A surface rich in leucine, valine and aromatic rings poses a chemical problem: it offers plenty of nonpolar area to bury, but few polar groups to hold a partner in register. The target here, a helical stretch of very-long-chain (3R)-3-hydroxyacyl-CoA dehydratase from flowering plants, presented such a surface to a 93-residue minibinder with two main helices. All structures and outcomes below were computed, and none came from an assay.

Target sequence: MAGVLSVLRRIYLTLYNWIVFFGWFQVFYLAVKTLKESGHEHVYDAVEKPLLLAQTAAILEVTLTMAM

Starting binder: QEEEEEEEEELAEEILELAIQLNILTAEINLLINKLIEVYPASSGGGGGAAERRREIKEEAIEAAKAKIEVSNKLRKLLKKAKEKKARRRQQQ

In silico complex, binder last:
């Protein structure tokens, strides 16, 4: 049973790692799309949420990496 | 008029550059974490070289994550400045 917990931990860390990667790509895509469609005036409102996600994800990445 | 357009283009370019940096750092962290999971797991019984290599990769991943936080702070400040400039322009017409 100890091997099962180790495998589940590896799967969880791998999935988290890739979800963060694709989450950041989605943030970048939305920022670019907003710049093209709405212009510079609306960039702040559209990108502010990606910033919150960015800082939360970065804090979590540091914490998880330290626990590794 | 041209100055305003150049300032807006420079602002947009800096926003994109910081966003690109964040994605590059995220990709770097992704690769380093994958190495810690698959190539250098904590249970590795290799000699001192493997343990030292794992520690180096872990430290590199932490430094990249810290750099990502710094870049995100720069982007937050940049967007706050852009919001303040927009507010001033509305008041000055």
């Amino acid at each position: 049973m100890a091997g099962v917990l180790s495998v589940l931990r590896r799967i969880y860390l791998t999935l988290y790692n890739w979800i963060v990667f694709f989450g950041w790509f989605q943030v970048f895509y939305l920022a670019v799309k907003t710049l093209k469609e709405s212009g510079h005036e609306h960039v702040y409102d559209a990108v502010e949420k990606p910033l919150l996600l960015a800082q939360t994800a970065a804090i979590l990445e540091v914490t998880l990496t330290m626990a590794m | 008029q041209e100055e305003e357009e150049e300032e807006e283009e420079e602002l947009a370019e800096e926003i994109l550059e910081l966003a690109i940096q964040l994605n590059i750092l995220t990709a770097e962290i992704n690769l380093l974490i994958n190495k810690l999971i698959e190539v250098y797991p904590a249970s590795s019984g290799g000699g001192g070289g493997a343990a030292e290599r794992r520690r180096e990769i872990k430290e590199e991943a932490i430094e990249a994550a810290k750099a990502k936080i710094e870049v995100s702070n720069k982007l937050r400040k940049l967007l706050k400045k852009a919001k303040e400039k927009k507010a001033r322009r509305r008041q000055q017409q």

Each trial edited the parent, the best binder so far. Edited residues are the binder's, and the residues they touch are the target's.

## Trial 1: L79Q and K86R

In the second helix, Leu79 lay against Tyr44 and Val47, and Lys86 against Glu41. Scoring L79Q with K86R suggested much poorer binding, with no reliable placement of the binder. Putting an amide on a nonpolar patch may have been costly, though the edits were not separated.

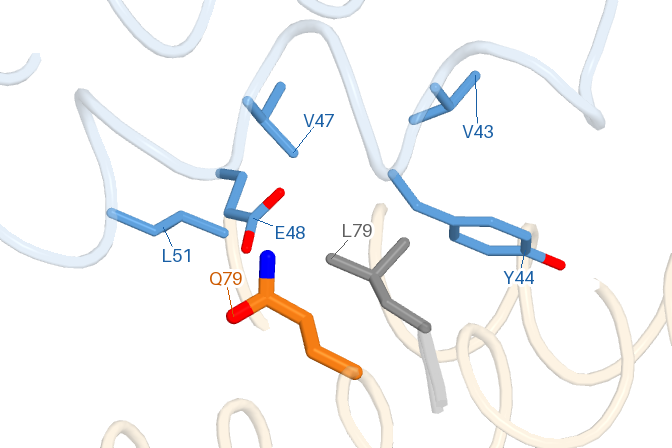
L79Q near target Tyr44 and Val47, with the old side chain gray, the new one orange and target residues blue. Each close-up shows one of several predicted models, with close polar atoms joined by dashes; some don't hold up in repeat predictions, and the text doesn't count them.

## Trial 2: L22E

Leu22, in the first helix, rested on Trp24. Put simply, L22E was predicted to make the binder stick far less tightly. No dependable pose emerged, probably because a carboxylate beside the indole ring loses water without gaining a countercharge.

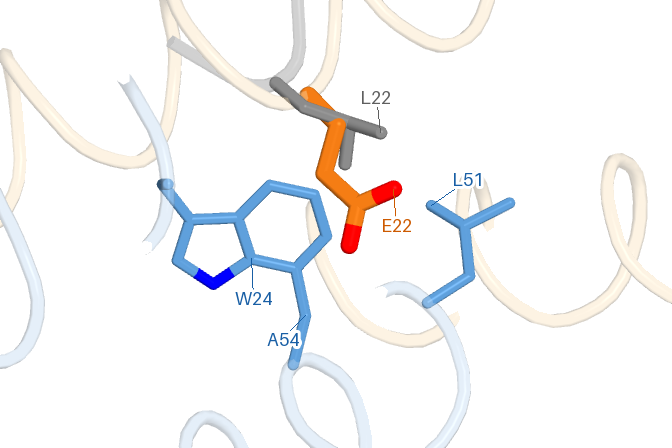
L22E beside target Trp24, Leu51 and Ala54.

## Trial 3: I62V and A82S

In the second helix, Ile62 touched Thr65 and Met66, while Ala82 had no lasting partner. In our computational screen, I62V with A82S was predicted to strengthen binding, and this design became the parent. Val62 kept both contacts, and Ser82 hydrogen-bonded to His40 and the backbone of His40 and Glu41. The hydroxyl plausibly added an anchor, but neither edit was tried alone.

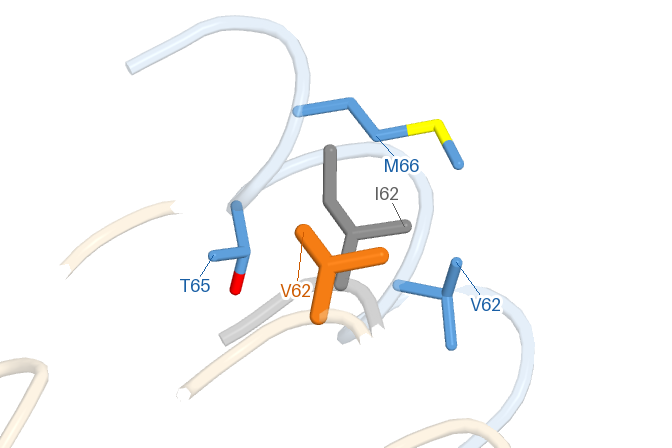
I62V with target Val62, Thr65 and Met66.

## Trial 4: N73S and R76Y

Asn73 hydrogen-bonded to Gln55, and Arg76 lay along Leu51. Scoring N73S with R76Y pointed to far weaker binding. Tyr76 kept Leu51 and hydrogen-bonded to Tyr44, but Ser73 only grazed Gln55, and binder Ser82 lost its bond to Glu41. Serine may have been too short to replace the amide.

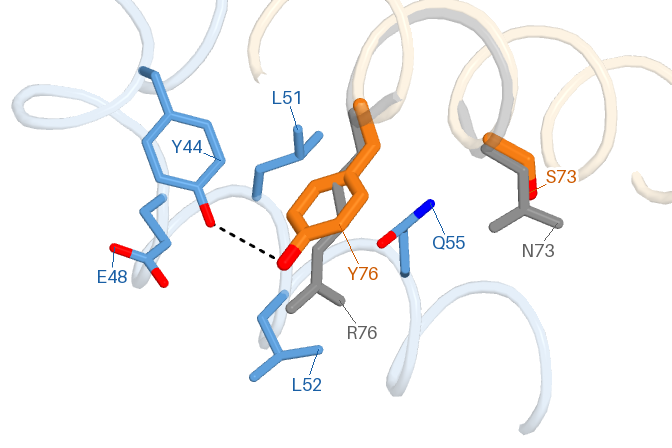
R76Y and N73S near target Tyr44, Leu51 and Gln55.

## Trial 5: I15L

Ile15, in the first helix, contacted His40. I15L was expected to loosen the binder's hold greatly, and it left no trustworthy pose. Since the residues are isomers, the position of the branch may have mattered.

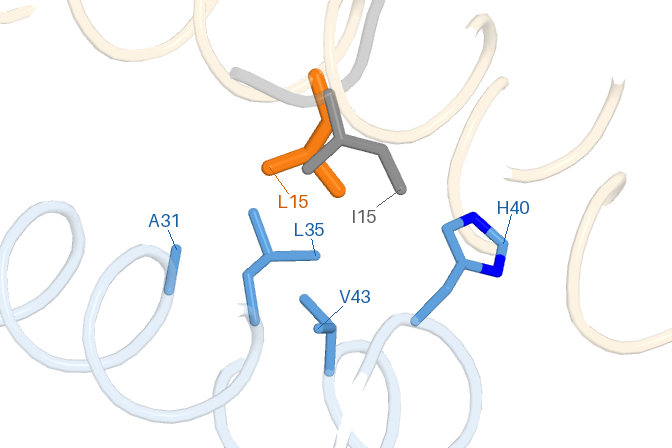
I15L among target Ala31, Leu35, His40 and Val43.

## Trial 6: S72A

Ser72 sat against Trp24 and Gln55, hydrogen-bonding to the latter. The screen predicted that S72A would weaken binding sharply. Ala72 retained only Trp24, and binder Ser82 lost its bonds to the target backbone. Although binder Ile69 gained a backbone bond to Gln55, the hydroxyl seemed to matter for seating the second helix.

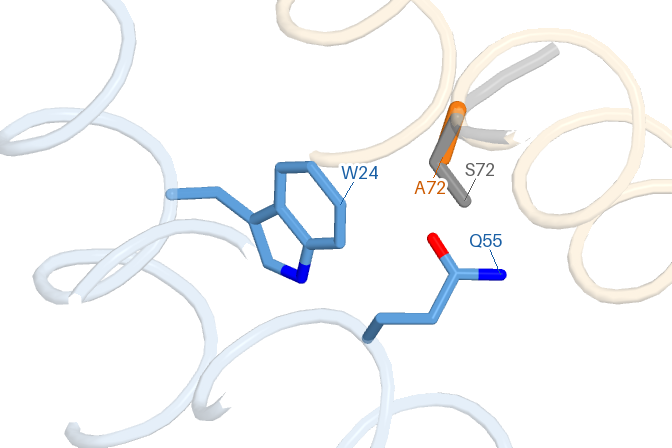
S72A beside target Trp24 and Gln55.

## Trial 7: A19I and N23W

Ala19 and Asn23, a turn apart on the first helix, both touched Phe28. Scoring A19I with N23W indicated much poorer binding. Ile19 additionally reached Ala31, and Trp23 met Phe21, Trp24, Phe25 and Phe28, but contacts with His40, Asn17 and Glu41 were lost elsewhere. The combined bulk may have displaced the helix.

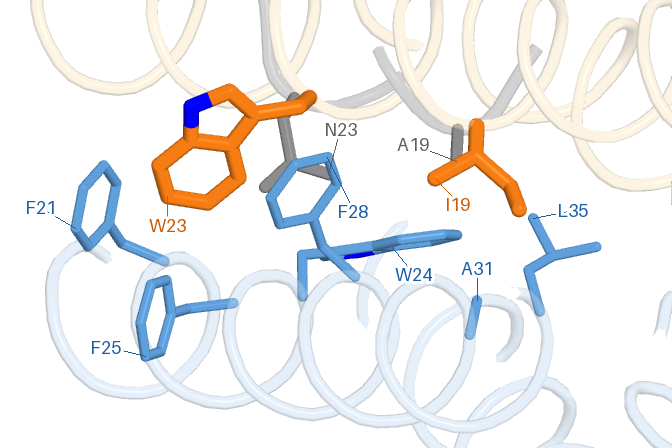
N23W and A19I facing target Phe21, Trp24, Phe25, Phe28 and Ala31.

## Trial 8: A27M and A65K

Ala27 only brushed Phe21, as Ala65 did Glu61 and Val62. Together, A27M and A65K were predicted to make the binder stick much less tightly. No convincing complex formed, perhaps because one or both sites lacked room for a long side chain.

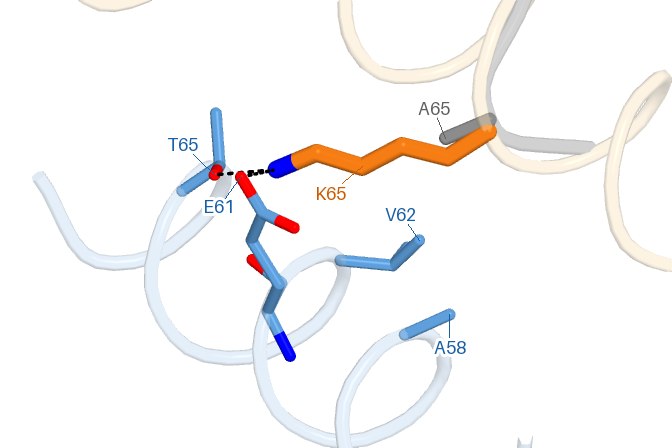
A65K near target Ala58, Glu61, Val62 and Thr65.

## Trial 9: E8L

Glu8, early in the first helix, lay against His40 and hydrogen-bonded to it, close to the like-charged Glu41. In our screen, E8L was predicted to weaken binding greatly, leaving the pose uncertain. The hydrogen bond was presumably worth more than relief from repulsion.

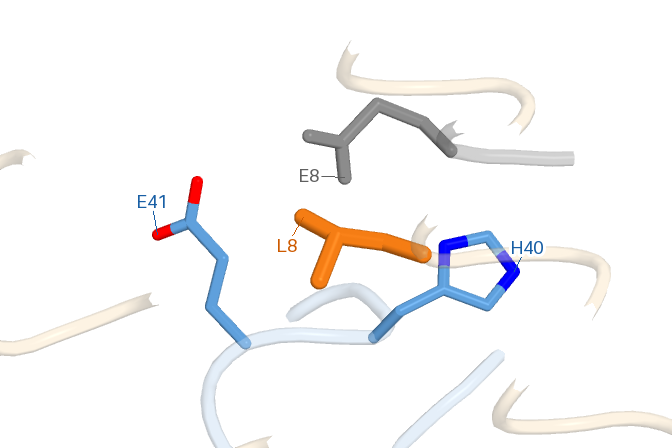
E8L beside target His40 and Glu41.

## Trial 10: K80R

Lys80, in the second helix, leaned on Tyr44. Scoring K80R suggested poorer binding. Arg80 kept that contact, but binder Ser72 lost its packing and binder Ser82 its bond to Glu41. The broader guanidinium may have nudged the helix.

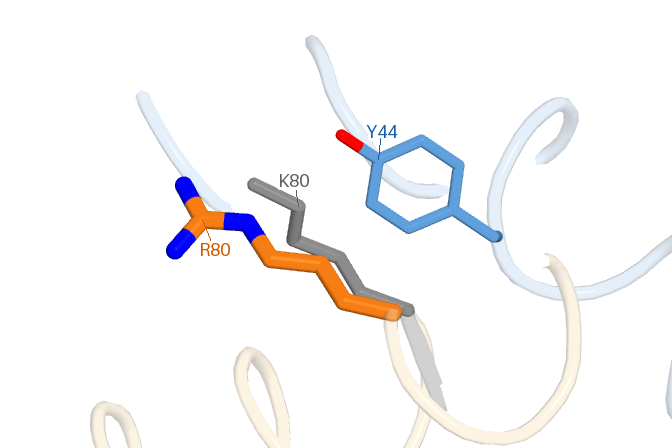
K80R against target Tyr44.

## Trial 11: N23M

Asn23 touched Phe28 in the target's aromatic cluster. Put simply, N23M was predicted to make the binder stick more tightly, and it was carried forward. Met23 spanned Phe21, Phe25 and Phe28. A flexible nonpolar chain probably suited these rings better than an amide, without the rigid bulk of the tryptophan tried alongside A19I.

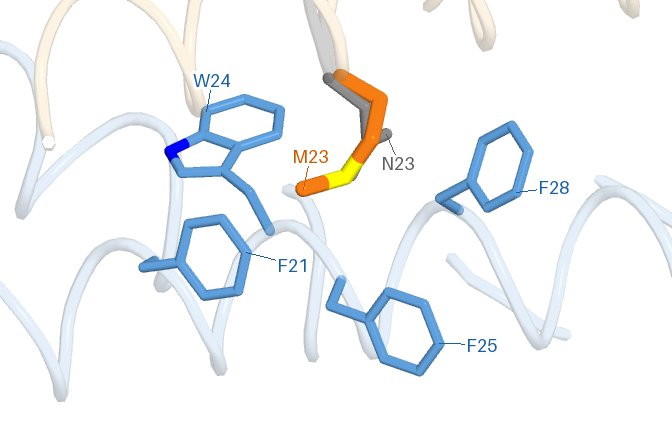
N23M among target Phe21, Trp24, Phe25 and Phe28.

## Trial 12: N34S and S72H

Asn34 hydrogen-bonded to Asn17, while Ser72 touched Trp24 and bonded to Gln55. Our screen predicted far weaker binding for N34S with S72H. Both bonds survived and His72 added one to the Leu51 backbone, yet binder Glu8 lost its bond to His40 and binder Glu38 its salt bridge to Arg10. The local contacts did not explain the decline.

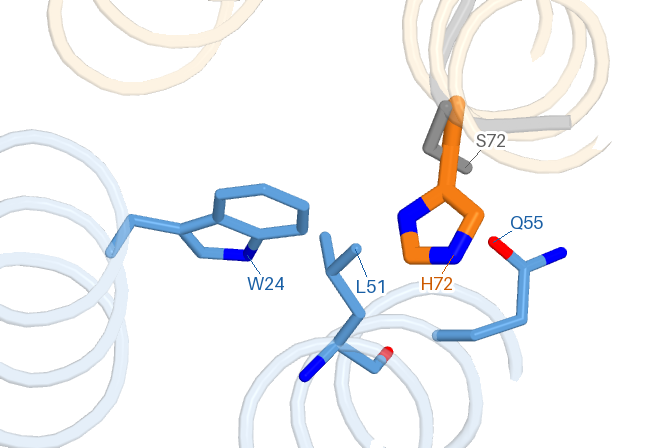
S72H with target Trp24, Leu51 and Gln55.

## Trial 13: L79V

In this parent, Leu79 lay on Val43 and Tyr44. Scoring L79V suggested much weaker binding. Val79 met Glu48 and Leu51 instead, and the first helix lost contacts with Leu35 and His40. With the earlier glutamine variant, this implied a need for both nonpolar character and leucine's reach.

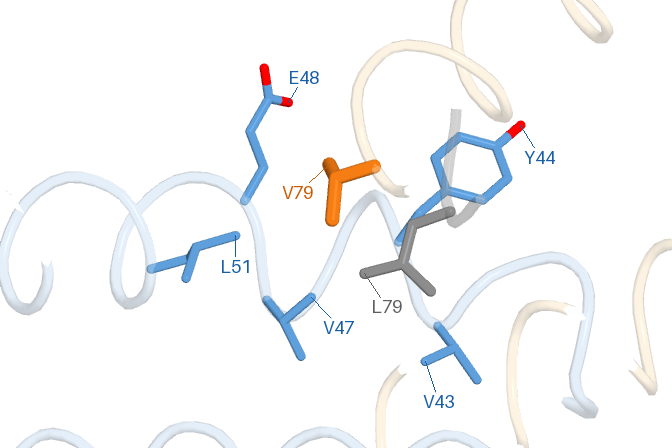
L79V near target Val43, Tyr44, Glu48 and Leu51.

## Trial 14: I15K and L36F

Toward opposite ends of the first helix, Ile15 touched Leu35 and His40, and Leu36 touched Met68. I15K with L36F was predicted to make the binder hold far less tightly, and no credible pose remained. Either a charge at the shape-sensitive position 15 or crowding by the ring could have been responsible.

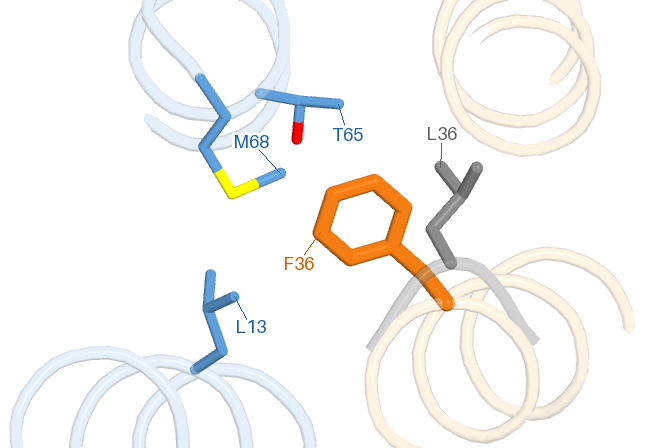
L36F near target Leu13, Thr65 and Met68.

## Trial 15: E38N and L75F

Glu38 formed a salt bridge with Arg10, whereas Leu75 made no persistent contact in this parent. In our screen, E38N with L75F was predicted to strengthen binding, and the pair was kept. Asn38 hydrogen-bonded to Arg10, Phe75 reached Leu51, and binder Ala65 and Lys66 settled onto target Val62. The ring may have filled a gap, although the gain could not be assigned to either edit.

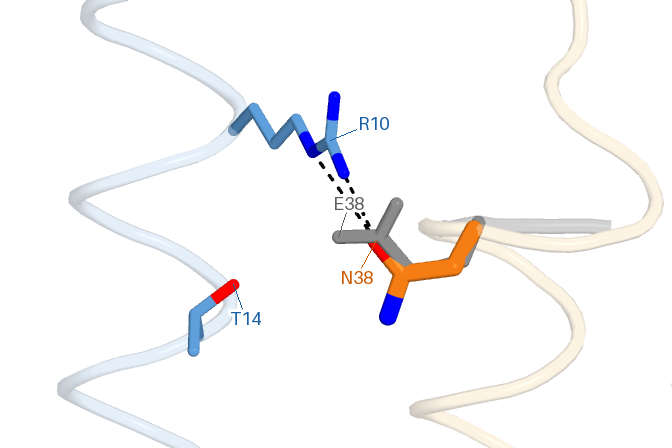
E38N beside target Arg10 and Thr14.

## Trial 16: K66E and F75L

Lys66 rested on target Val62, and Phe75 on Leu51. Scoring K66E with F75L suggested far poorer binding. Glu66 scarcely reached the valine, binder Ala65 lost it, and Leu75 found no stable partner. Shorter side chains probably loosened the packing, though the accompanying charge reversal obscured the role of Phe75.

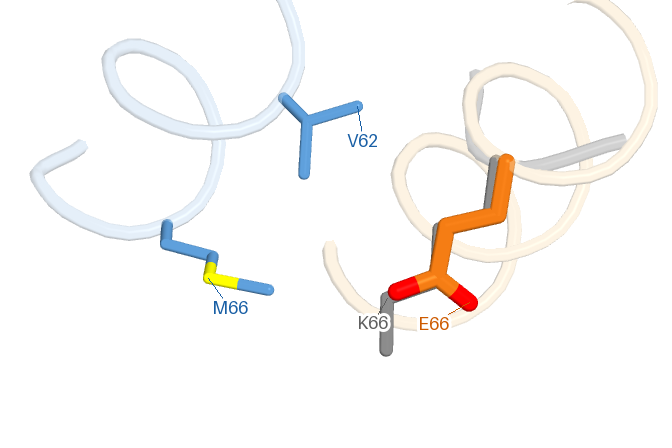
K66E near target Val62 and Met66.

## The design and its target

The best design came from trial 15 and carried N23M, E38N, I62V, L75F and A82S. It had a confidently modelled interface and was predicted to bind far better than the start.

Final binder: QEEEEEEEEELAEEILELAIQLMILTAEINLLINKLINVYPASSGGGGGAAERRREIKEEAVEAAKAKIEVSNKFRKLLKKSKEKKARRRQQQ

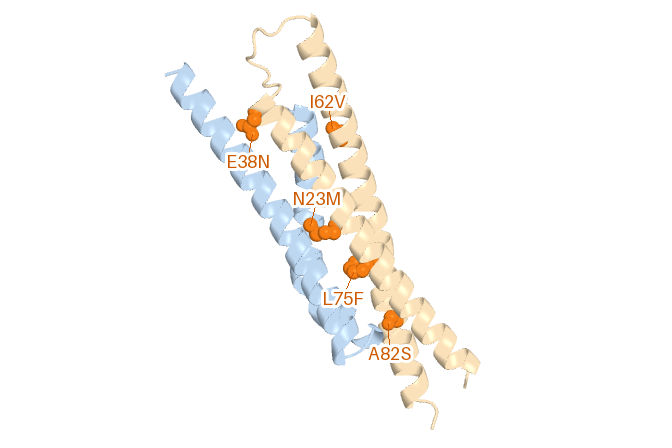
The final complex, with the target pale blue, the binder pale orange and side chains that differ from the start as orange spheres.

The predictions favored well-fitted nonpolar side chains on the binder: Ile15 against target Leu35 and His40, Leu22 on Trp24, Met23 among the phenylalanines, and Leu79 on Val43 and Tyr44. They also favored hydrogen bonds from binder Glu8 to His40 and from the small Ser72 to Gln55, and lysine over arginine at position 80. Support for binder Ser82, Phe75, Asn38 and Val62 came only from paired edits.

The changes to avoid, on the same computed evidence, were placing charge on nonpolar contacts, removing those hydrogen bonds, reshaping positions 15 or 79, and enlarging several closely facing residues at once. Extra local contacts were not enough when others were lost along the helices.